User: What surface of the target does this nanobody cover? The target is a DUF4440 domain-containing protein from Actinacidiphila.

Target sequence: MGMDQVALEAALHDAEQRLQAAVRAGDAQELDRLLDDRVIYTGPDGSTMTKEEDLGAHRSRALAVEVFDQQDLHVTVVDSTGITRVLARLEGTAGGHPFKARLRYTRTWIHADGSWRVLAAHASAVPDLG

Starting nanobody: QVQLQESGGGLVQPGGSLRLSCAASGSPISKYAMGWYRQPPGKQREWVATIQSDGSTYYADSVKGRFAISRDNAKNTVYLQMNDLKPEDTAVYYCNAFNIWRRSWGQGTQVTVSS

Computed backbone of the complex, before any changes:
């Protein structure tokens, strides 16, 4: 039934780090394990992607993230629901072009069957204070 | 803003071929990863093929060796050549333009492969 609160928070922190590492590696197989089948990602322009569409962006290398520099992280757990809020600077290629972006992610996670999986995610652009 | 319009869908026999076109306007396709996705009846939209701005191409396993994505920058158009079509290729095919900031979809074109 339940891991205690401290254990759930530590596991969520680890899951967030695993997700960031999978993004940096373009590891669509690990992303598939970390994303709930129902996930919807909302991008900075308000557009949405399903799990298969998001995995497609990684598999096709339409998005290749080389740098994911976490600048801030907040973790919240309430029962089986988790929220990670991440401020990060990203660099890589998108559409074959170099990019640099500063993004704030909010991810909602569900804990089920002994693991955390992302159920919703949103990214907003943040000006680079440079 | 890039706007996308697919064409070239239709009814075809198994083993046949079709060529889909995606005409883009409002922005050069060279600014995006251009791709094709498909939505089979009753299923979620799934990735098929991508062509990067540098010309690199990538394919889903289910279509490798049968489908070829290409582009014509002068016409601002992306193509999907579909050969050796199978009933499981039946779907609405969507053109997609993607970068870190923007994602655009066309309205779709129906491909039906029936025996």

Model: The site spans a helix running from the target's Lys51 to Ser60, the loop after it, and neighboring strands and turns. Every structure and outcome here is a computed prediction, with no laboratory measurement behind it. The starting nanobody has no reliably modelled position on the target. Numbering is sequential along each chain and follows no antibody scheme.

User: What does p.Arg102Ser do in the binder's CDR3?

Model: Predicted binding is essentially unchanged. A long, positive side chain becomes small and neutral, but neither version docks convincingly, so the starting sequence stays.

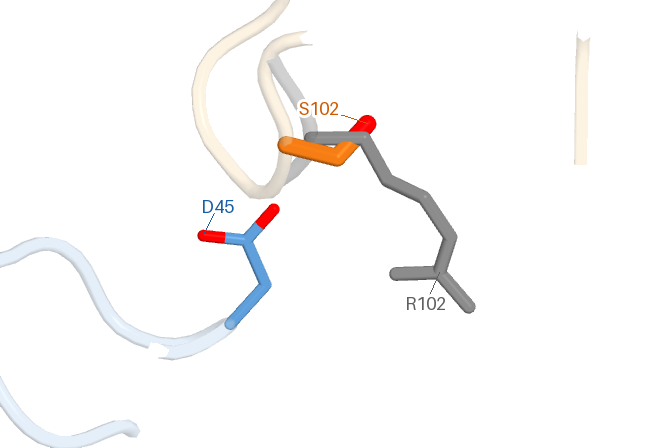
The p.Arg102Ser edit is shown with target Asp45, with the old side chain gray, the new one orange and the target blue. Dashes in these pictures mark polar contacts in a single prediction; only those that persist from model to model count as bonds in the text.

User: And p.Trp101Phe, next door?

Model: It is expected neither to help nor to hurt. The aromatic side chain shrinks and loses its NH, and the binder's placement remains uncertain.

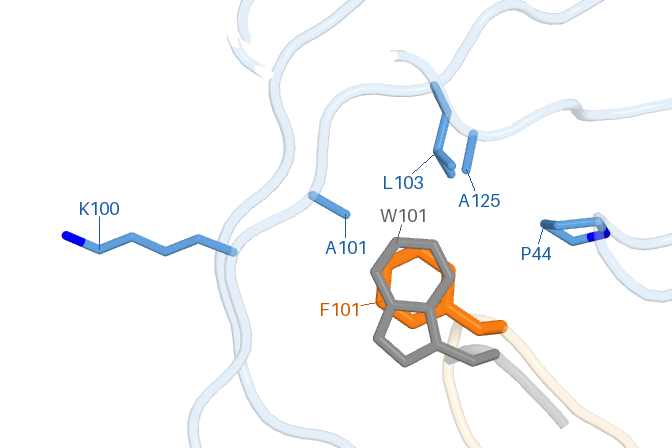
The p.Trp101Phe edit is shown with target Pro44, Ala101, Leu103 and Ala125.

User: What about p.Arg102Asn?

Model: Predicted affinity holds steady. The binder's new asparagine grazes target Asp45, but the starting sequence remains the best design so far.

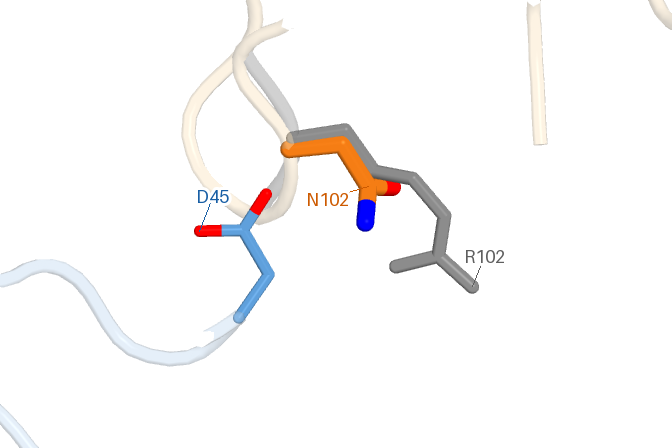
The p.Arg102Asn edit is shown with target Asp45.

User: How does p.Tyr58Phe in CDR2 fare?

Model: There is no clear predicted change. The phenylalanine rests against target Ser60 and Arg61, whereas the tyrosine had no dependable placement to compare. The edit is not kept.

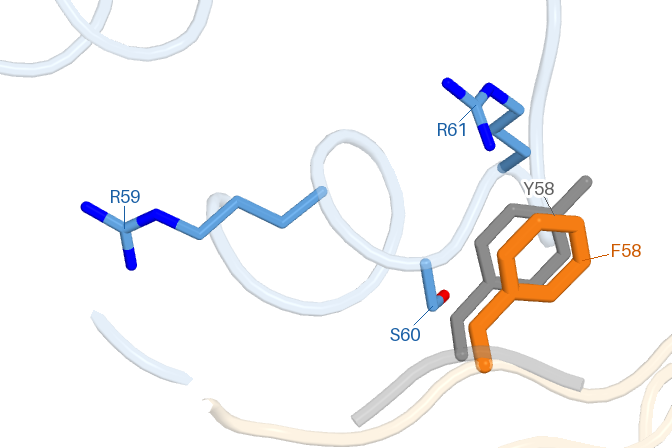
The p.Tyr58Phe edit is shown with target Arg59, Ser60 and Arg61.

User: Next is p.Arg103Lys, in CDR3.

Model: That is a predicted loss, and it is dropped. Both side chains are positive, and neither version has a trustworthy pose, so contacts cannot explain the difference.

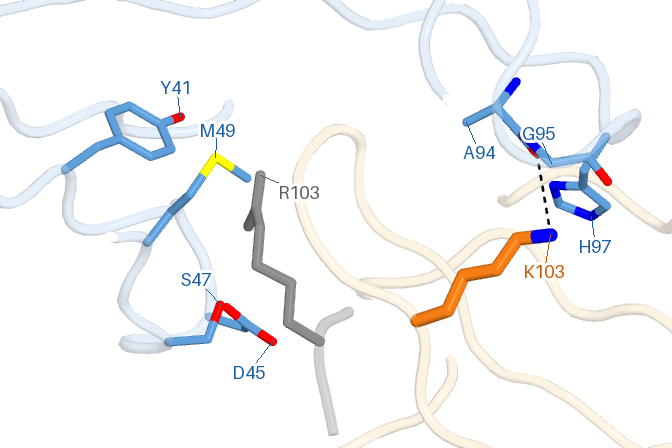
The p.Arg103Lys edit is shown with target Asp45, Ser47 and Met49.

User: What happens with p.Ser53Gly in CDR2?

Model: Predicted binding is stronger, making this the best design so far. The binder now settles into a pose, with its Gly53 forming a backbone-to-backbone hydrogen bond to target Gly95. Glycine has no side chain and allows unusual backbone angles, which may let the two loops approach closely.

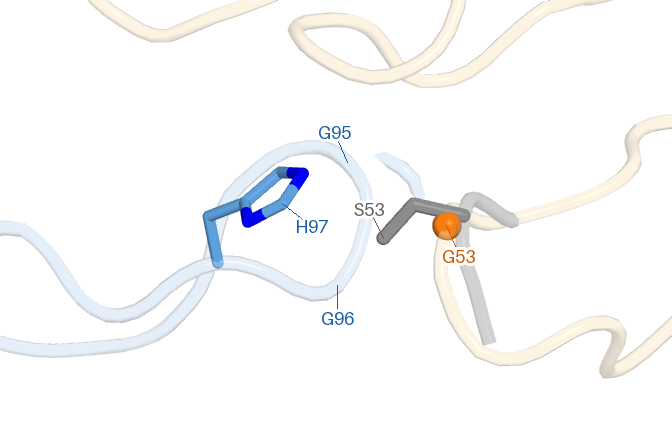
The p.Ser53Gly edit is shown with target Gly95, Gly96 and His97.

User: What does p.Tyr58Phe do on that background?

Model: Predicted affinity stays about level. Either ring lies against target Ser60 and Arg61, suggesting that the hydroxyl adds little. The binder keeps Tyr58.

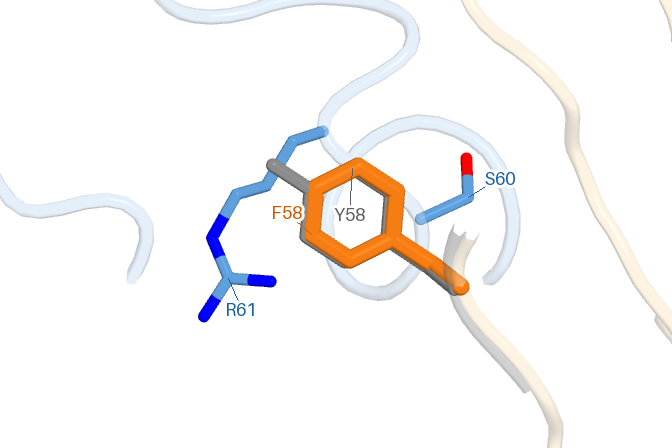
The p.Tyr58Phe edit is shown with target Ser60 and Arg61.

User: And adding a hydroxyl in CDR3, with p.Phe98Tyr?

Model: This is expected to help, and it is carried forward. Both rings sit against target Met49, Ala57, Ala62 and Leu63, a nonpolar patch suited to an aromatic group. The contacts are the same, so they leave the hydroxyl's benefit unexplained.

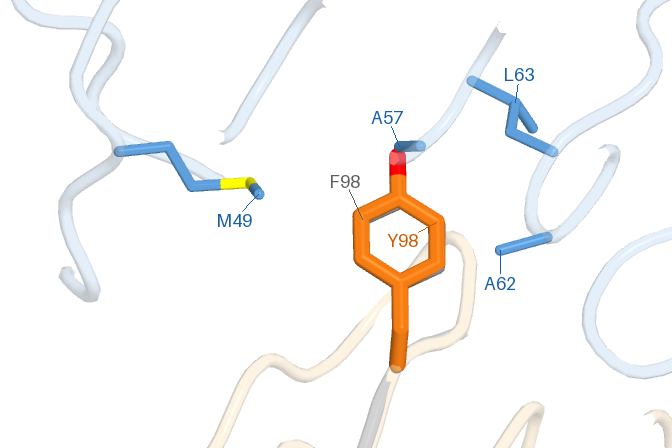
The p.Phe98Tyr edit is shown with target Met49, Ala57, Ala62 and Leu63.

User: How does p.Trp101Phe fare in this design?

Model: Predicted affinity decreases. The binder's tryptophan reaches target Pro44, Ala101, Leu103 and Ala125, while phenylalanine retains only the two alanines. In this setting the smaller ring seems to cover too little hydrophobic surface, and Trp101 stays.

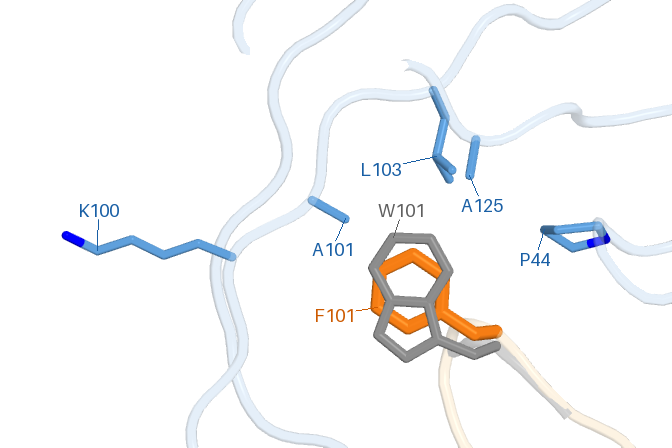
The p.Trp101Phe edit is shown with target Pro44, Ala101, Leu103 and Ala125.

User: What about p.Gln52Phe in CDR2?

Model: The result is a large predicted loss. The binder's glutamine hydrogen-bonds to the backbone of target Ser60 and Arg61 and leans on Gly95. With phenylalanine, no reliable pose remains, perhaps because a broad, rigid ring fits poorly between these target loops. The edit is discarded.

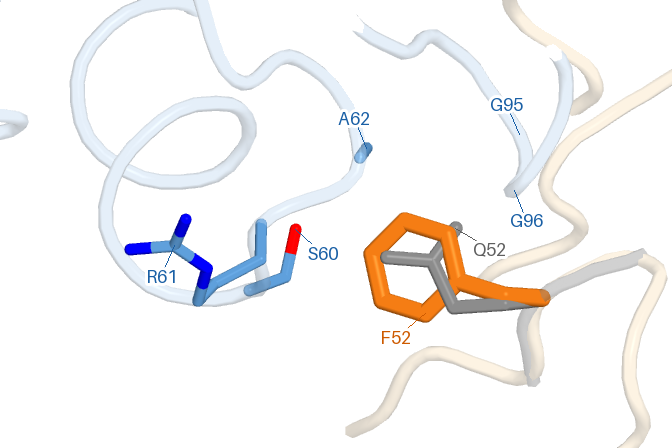
The p.Gln52Phe variant is laid onto the earlier design's pose, with target Ser60, Arg61 and Gly95.

User: The next round combines p.Ser30Asp and p.Tyr32Ser in CDR1 with p.Tyr58Met.

Model: Predicted binding is much weaker, and none is kept. Beforehand, the binder's Ser30 makes a backbone hydrogen bond to target His97, its Tyr32 brushes target Gly95, and its Tyr58 lies on target Ser60 and Arg61. Afterward the docking is uncertain. The added charge or either lost ring could be responsible.

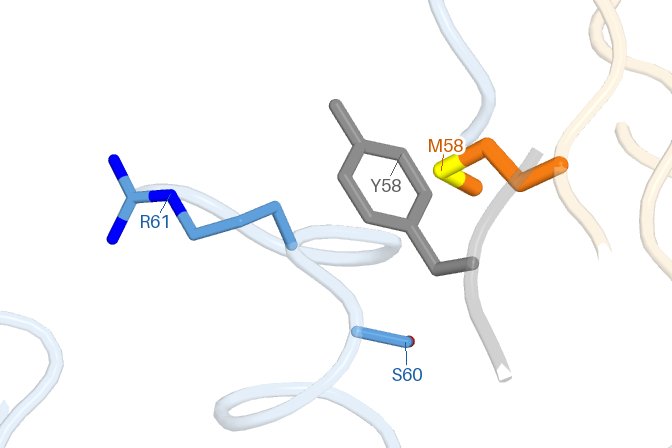
The p.Tyr58Met edit is shown with target Ser60 and Arg61.

User: What does p.Arg103Asn do?

Model: It brings a predicted gain and becomes the best design so far. The binder's arginine lies on target Ser47 and Met49, with a backbone hydrogen bond to Asp45; the asparagine instead meets target Glu53.

Other contacts shift too. Binder Arg102 gains a salt bridge to target Asp45 and packing against Ser47, and binder Ile100 reaches target Ala94. Meanwhile binder Arg45 loses its salt bridge to target Glu53, and binder Trp101 leaves target Ala125. The shorter side chain may let CDR3 settle more favorably.

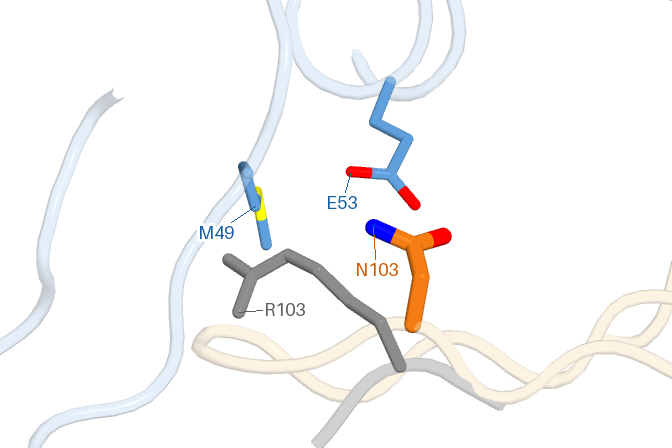
The p.Arg103Asn edit is shown with target Met49 and Glu53, with the old binder laid onto the new pose.

User: And p.Arg102Ser on top of that?

Model: Predicted binding hardly moves, so the binder keeps Arg102. Serine still touches target Asp45 but gives up the salt bridge and the hydrogen bond to target Ser47. Among other shifts, binder Arg45 pairs with target Glu53 again and binder Trp101 regains target Ala125, which may compensate.

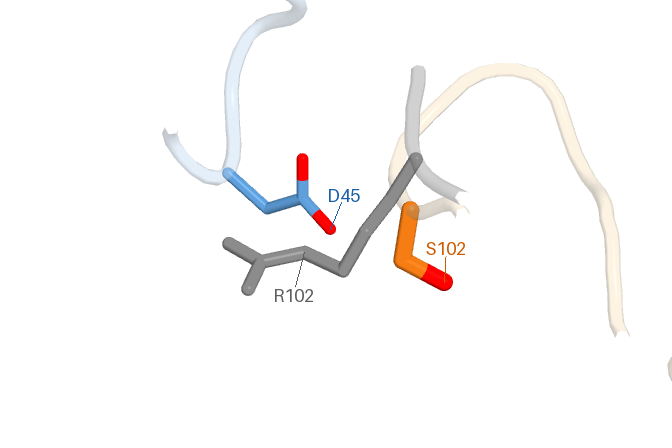
The p.Arg102Ser edit is shown with target Asp45, with the old binder laid onto the new pose.

User: What about p.Asn103His?

Model: Predicted affinity increases, and histidine is carried forward. Like asparagine it touches target Glu53, but it also hydrogen-bonds to that residue's backbone and packs against target Met49, which binder Tyr98 now leaves. A compact ring offering both a flat face and a hydrogen-bond donor plausibly suits this mixed surface.

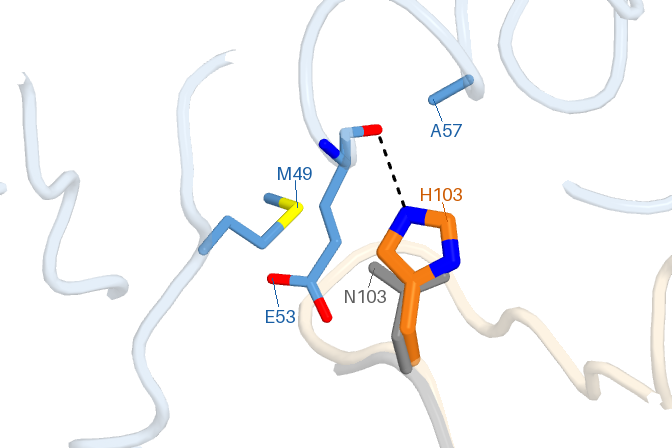
The p.Asn103His edit is shown with target Met49, Glu53 and Ala57.

User: How do p.Ala33Ile, p.Thr50Ile and p.Trp101Met fare together, one in each CDR?

Model: They are expected to hurt badly and are set aside. Originally, binder Ala33 touches target Ala62 and binder Thr50 touches target Ser60. Binder Trp101 covers target Pro44, Asp45, Ala101 and Leu103, with a backbone hydrogen bond to Ser47. The variant has no dependable pose. The isoleucines may crowd close contacts, or methionine may replace the ring poorly, but this round cannot separate those causes.

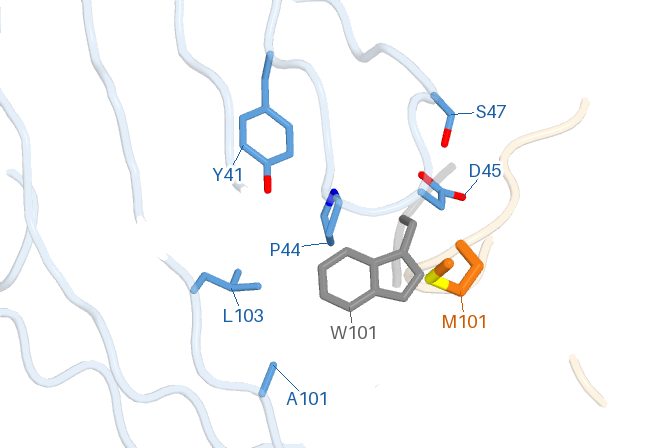
The p.Trp101Met edit is shown with target Pro44, Asp45, Ala101 and Leu103, with the variant laid onto the earlier design's pose.

User: And p.Lys31Tyr in CDR1, with p.Gln52Glu and p.Tyr58Thr?

Model: Predicted affinity decreases sharply, so the best design so far stands. Binder Lys31 only skims target His97, binder Gln52 hydrogen-bonds to the backbone of target Arg61, and binder Tyr58 lies against that arginine. After the edits, the model cannot place the binder reliably. Glutamate lacks glutamine's side-chain donor and threonine offers no ring, though no single edit can be blamed.

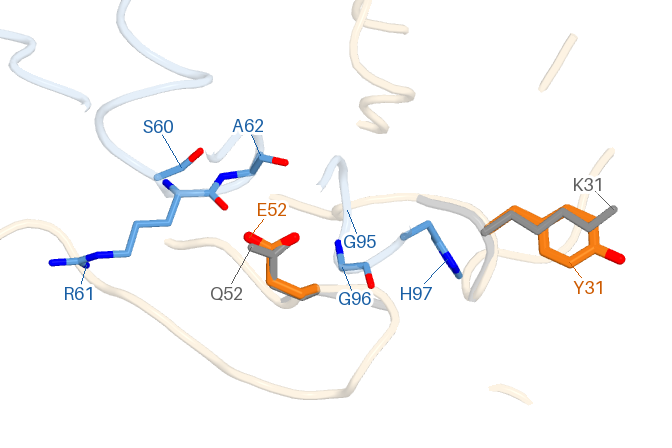
The p.Gln52Glu and p.Lys31Tyr edits are shown with target Arg61, Gly95 and His97, with the variant laid onto the earlier design's pose.

User: What about p.Gln52Leu, with p.Ile100Leu and p.Trp101Phe in CDR3?

Model: Together they give a predicted gain, and all three are kept. Binder Leu52 trades the hydrogen bond for packing against target Arg61, so that bond appears dispensable. Binder Leu100 touches target Ala94 and Phe99 more lightly than isoleucine does. Binder Phe101 retains target Pro44 and Leu103 and exchanges tryptophan's other contacts for Leu63 and Phe99, a hydrophobic cluster that suits a phenyl ring.

In the framework, binder Gln44 gains a hydrogen bond to target Thr50 and binder Trp47 reaches target Gly56, while binder Arg45 loses a salt bridge to target Glu52. The credit belongs to the combination, particularly since p.Trp101Phe alone is expected to hurt an earlier design.

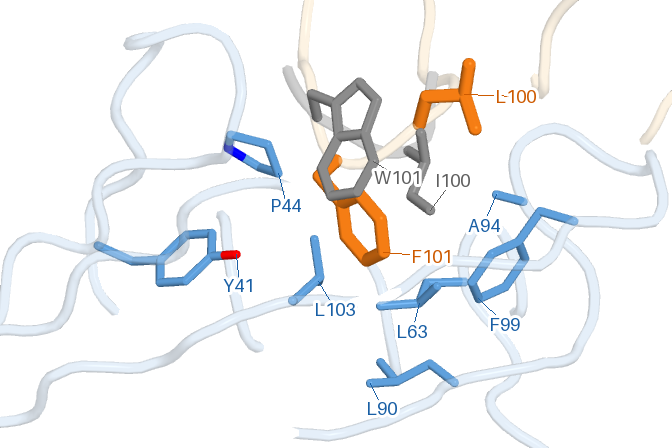
The p.Trp101Phe and p.Ile100Leu edits are shown with target Pro44, Leu63, Ala94, Phe99 and Leu103.

User: What does p.Tyr98Leu do?

Model: Predicted binding is far weaker, and tyrosine stays. Leucine still touches target Ala57 and Ala62 but misses Leu63. Binder Phe101 also loses target Phe99, and the hydrogen bonds from binder Gln44 and His103 disappear. The aromatic ring probably fills this patch in a way that supports the surrounding interface.

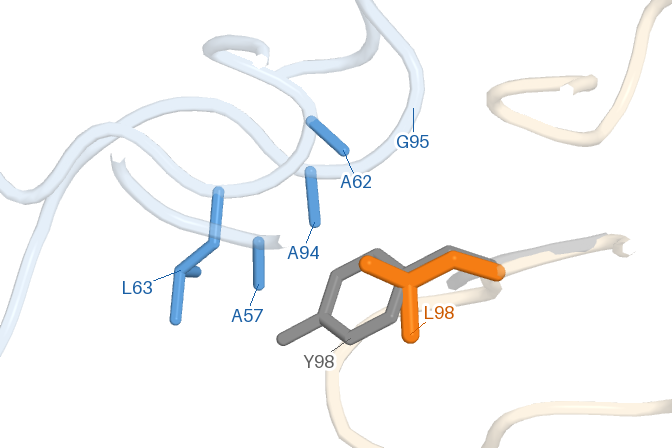
The p.Tyr98Leu edit is shown with target Ala57, Ala62 and Leu63.

User: Which design is best overall?

Model: It is the one carrying p.Gln52Leu, p.Ser53Gly, p.Phe98Tyr, p.Ile100Leu, p.Trp101Phe and p.Arg103His. Its predicted binding is far stronger than the starting nanobody's, and its interface is confidently modelled.

Final sequence: QVQLQESGGGLVQPGGSLRLSCAASGSPISKYAMGWYRQPPGKQREWVATILGDGSTYYADSVKGRFAISRDNAKNTVYLQMNDLKPEDTAVYYCNAYNLFRHSWGQGTQVTVSS

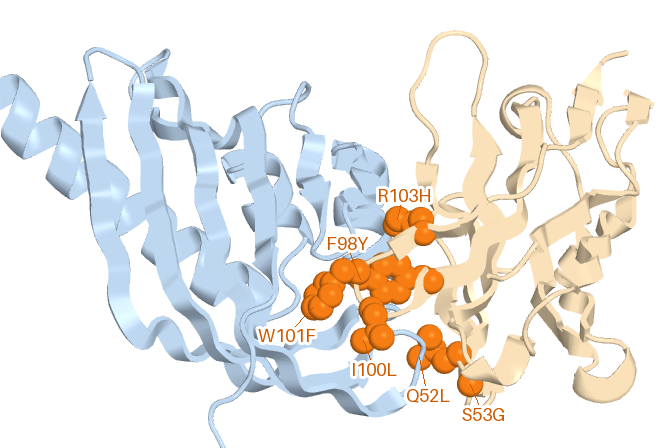
The final complex is shown with the target pale blue, the binder pale orange and the side chains that differ from the start as orange spheres.

User: So what does this target want from a binder?

Model: The predictions favor aromatic CDR3 side chains on its nonpolar surface: binder Tyr98 against target Ala57, Ala62 and Leu63, and a ring at binder position 101 against target Pro44 and Leu103. Phenylalanine is favored there only in combination with other edits, including leucines at binder positions 52 and 100. Binder position 103 does best with histidine, beside target Met49 and Glu53, and position 53 with glycine.

The binder's framework covers the target helix through Tyr37, Trp47 and Trp105, with its Arg45 pairing with target Glu53, although these positions are untested. Binder Arg102 appears replaceable despite its salt bridge, and position 58 accepts tyrosine or phenylalanine.

In the binder, the predictions argue against leucine at 98, phenylalanine at 52 and lysine at 103. More tentatively, because these edits come only in groups, they discourage removing the ring at 58 or 101, enlarging Ala33 or Thr50, and placing acidic residues at 30 or 52.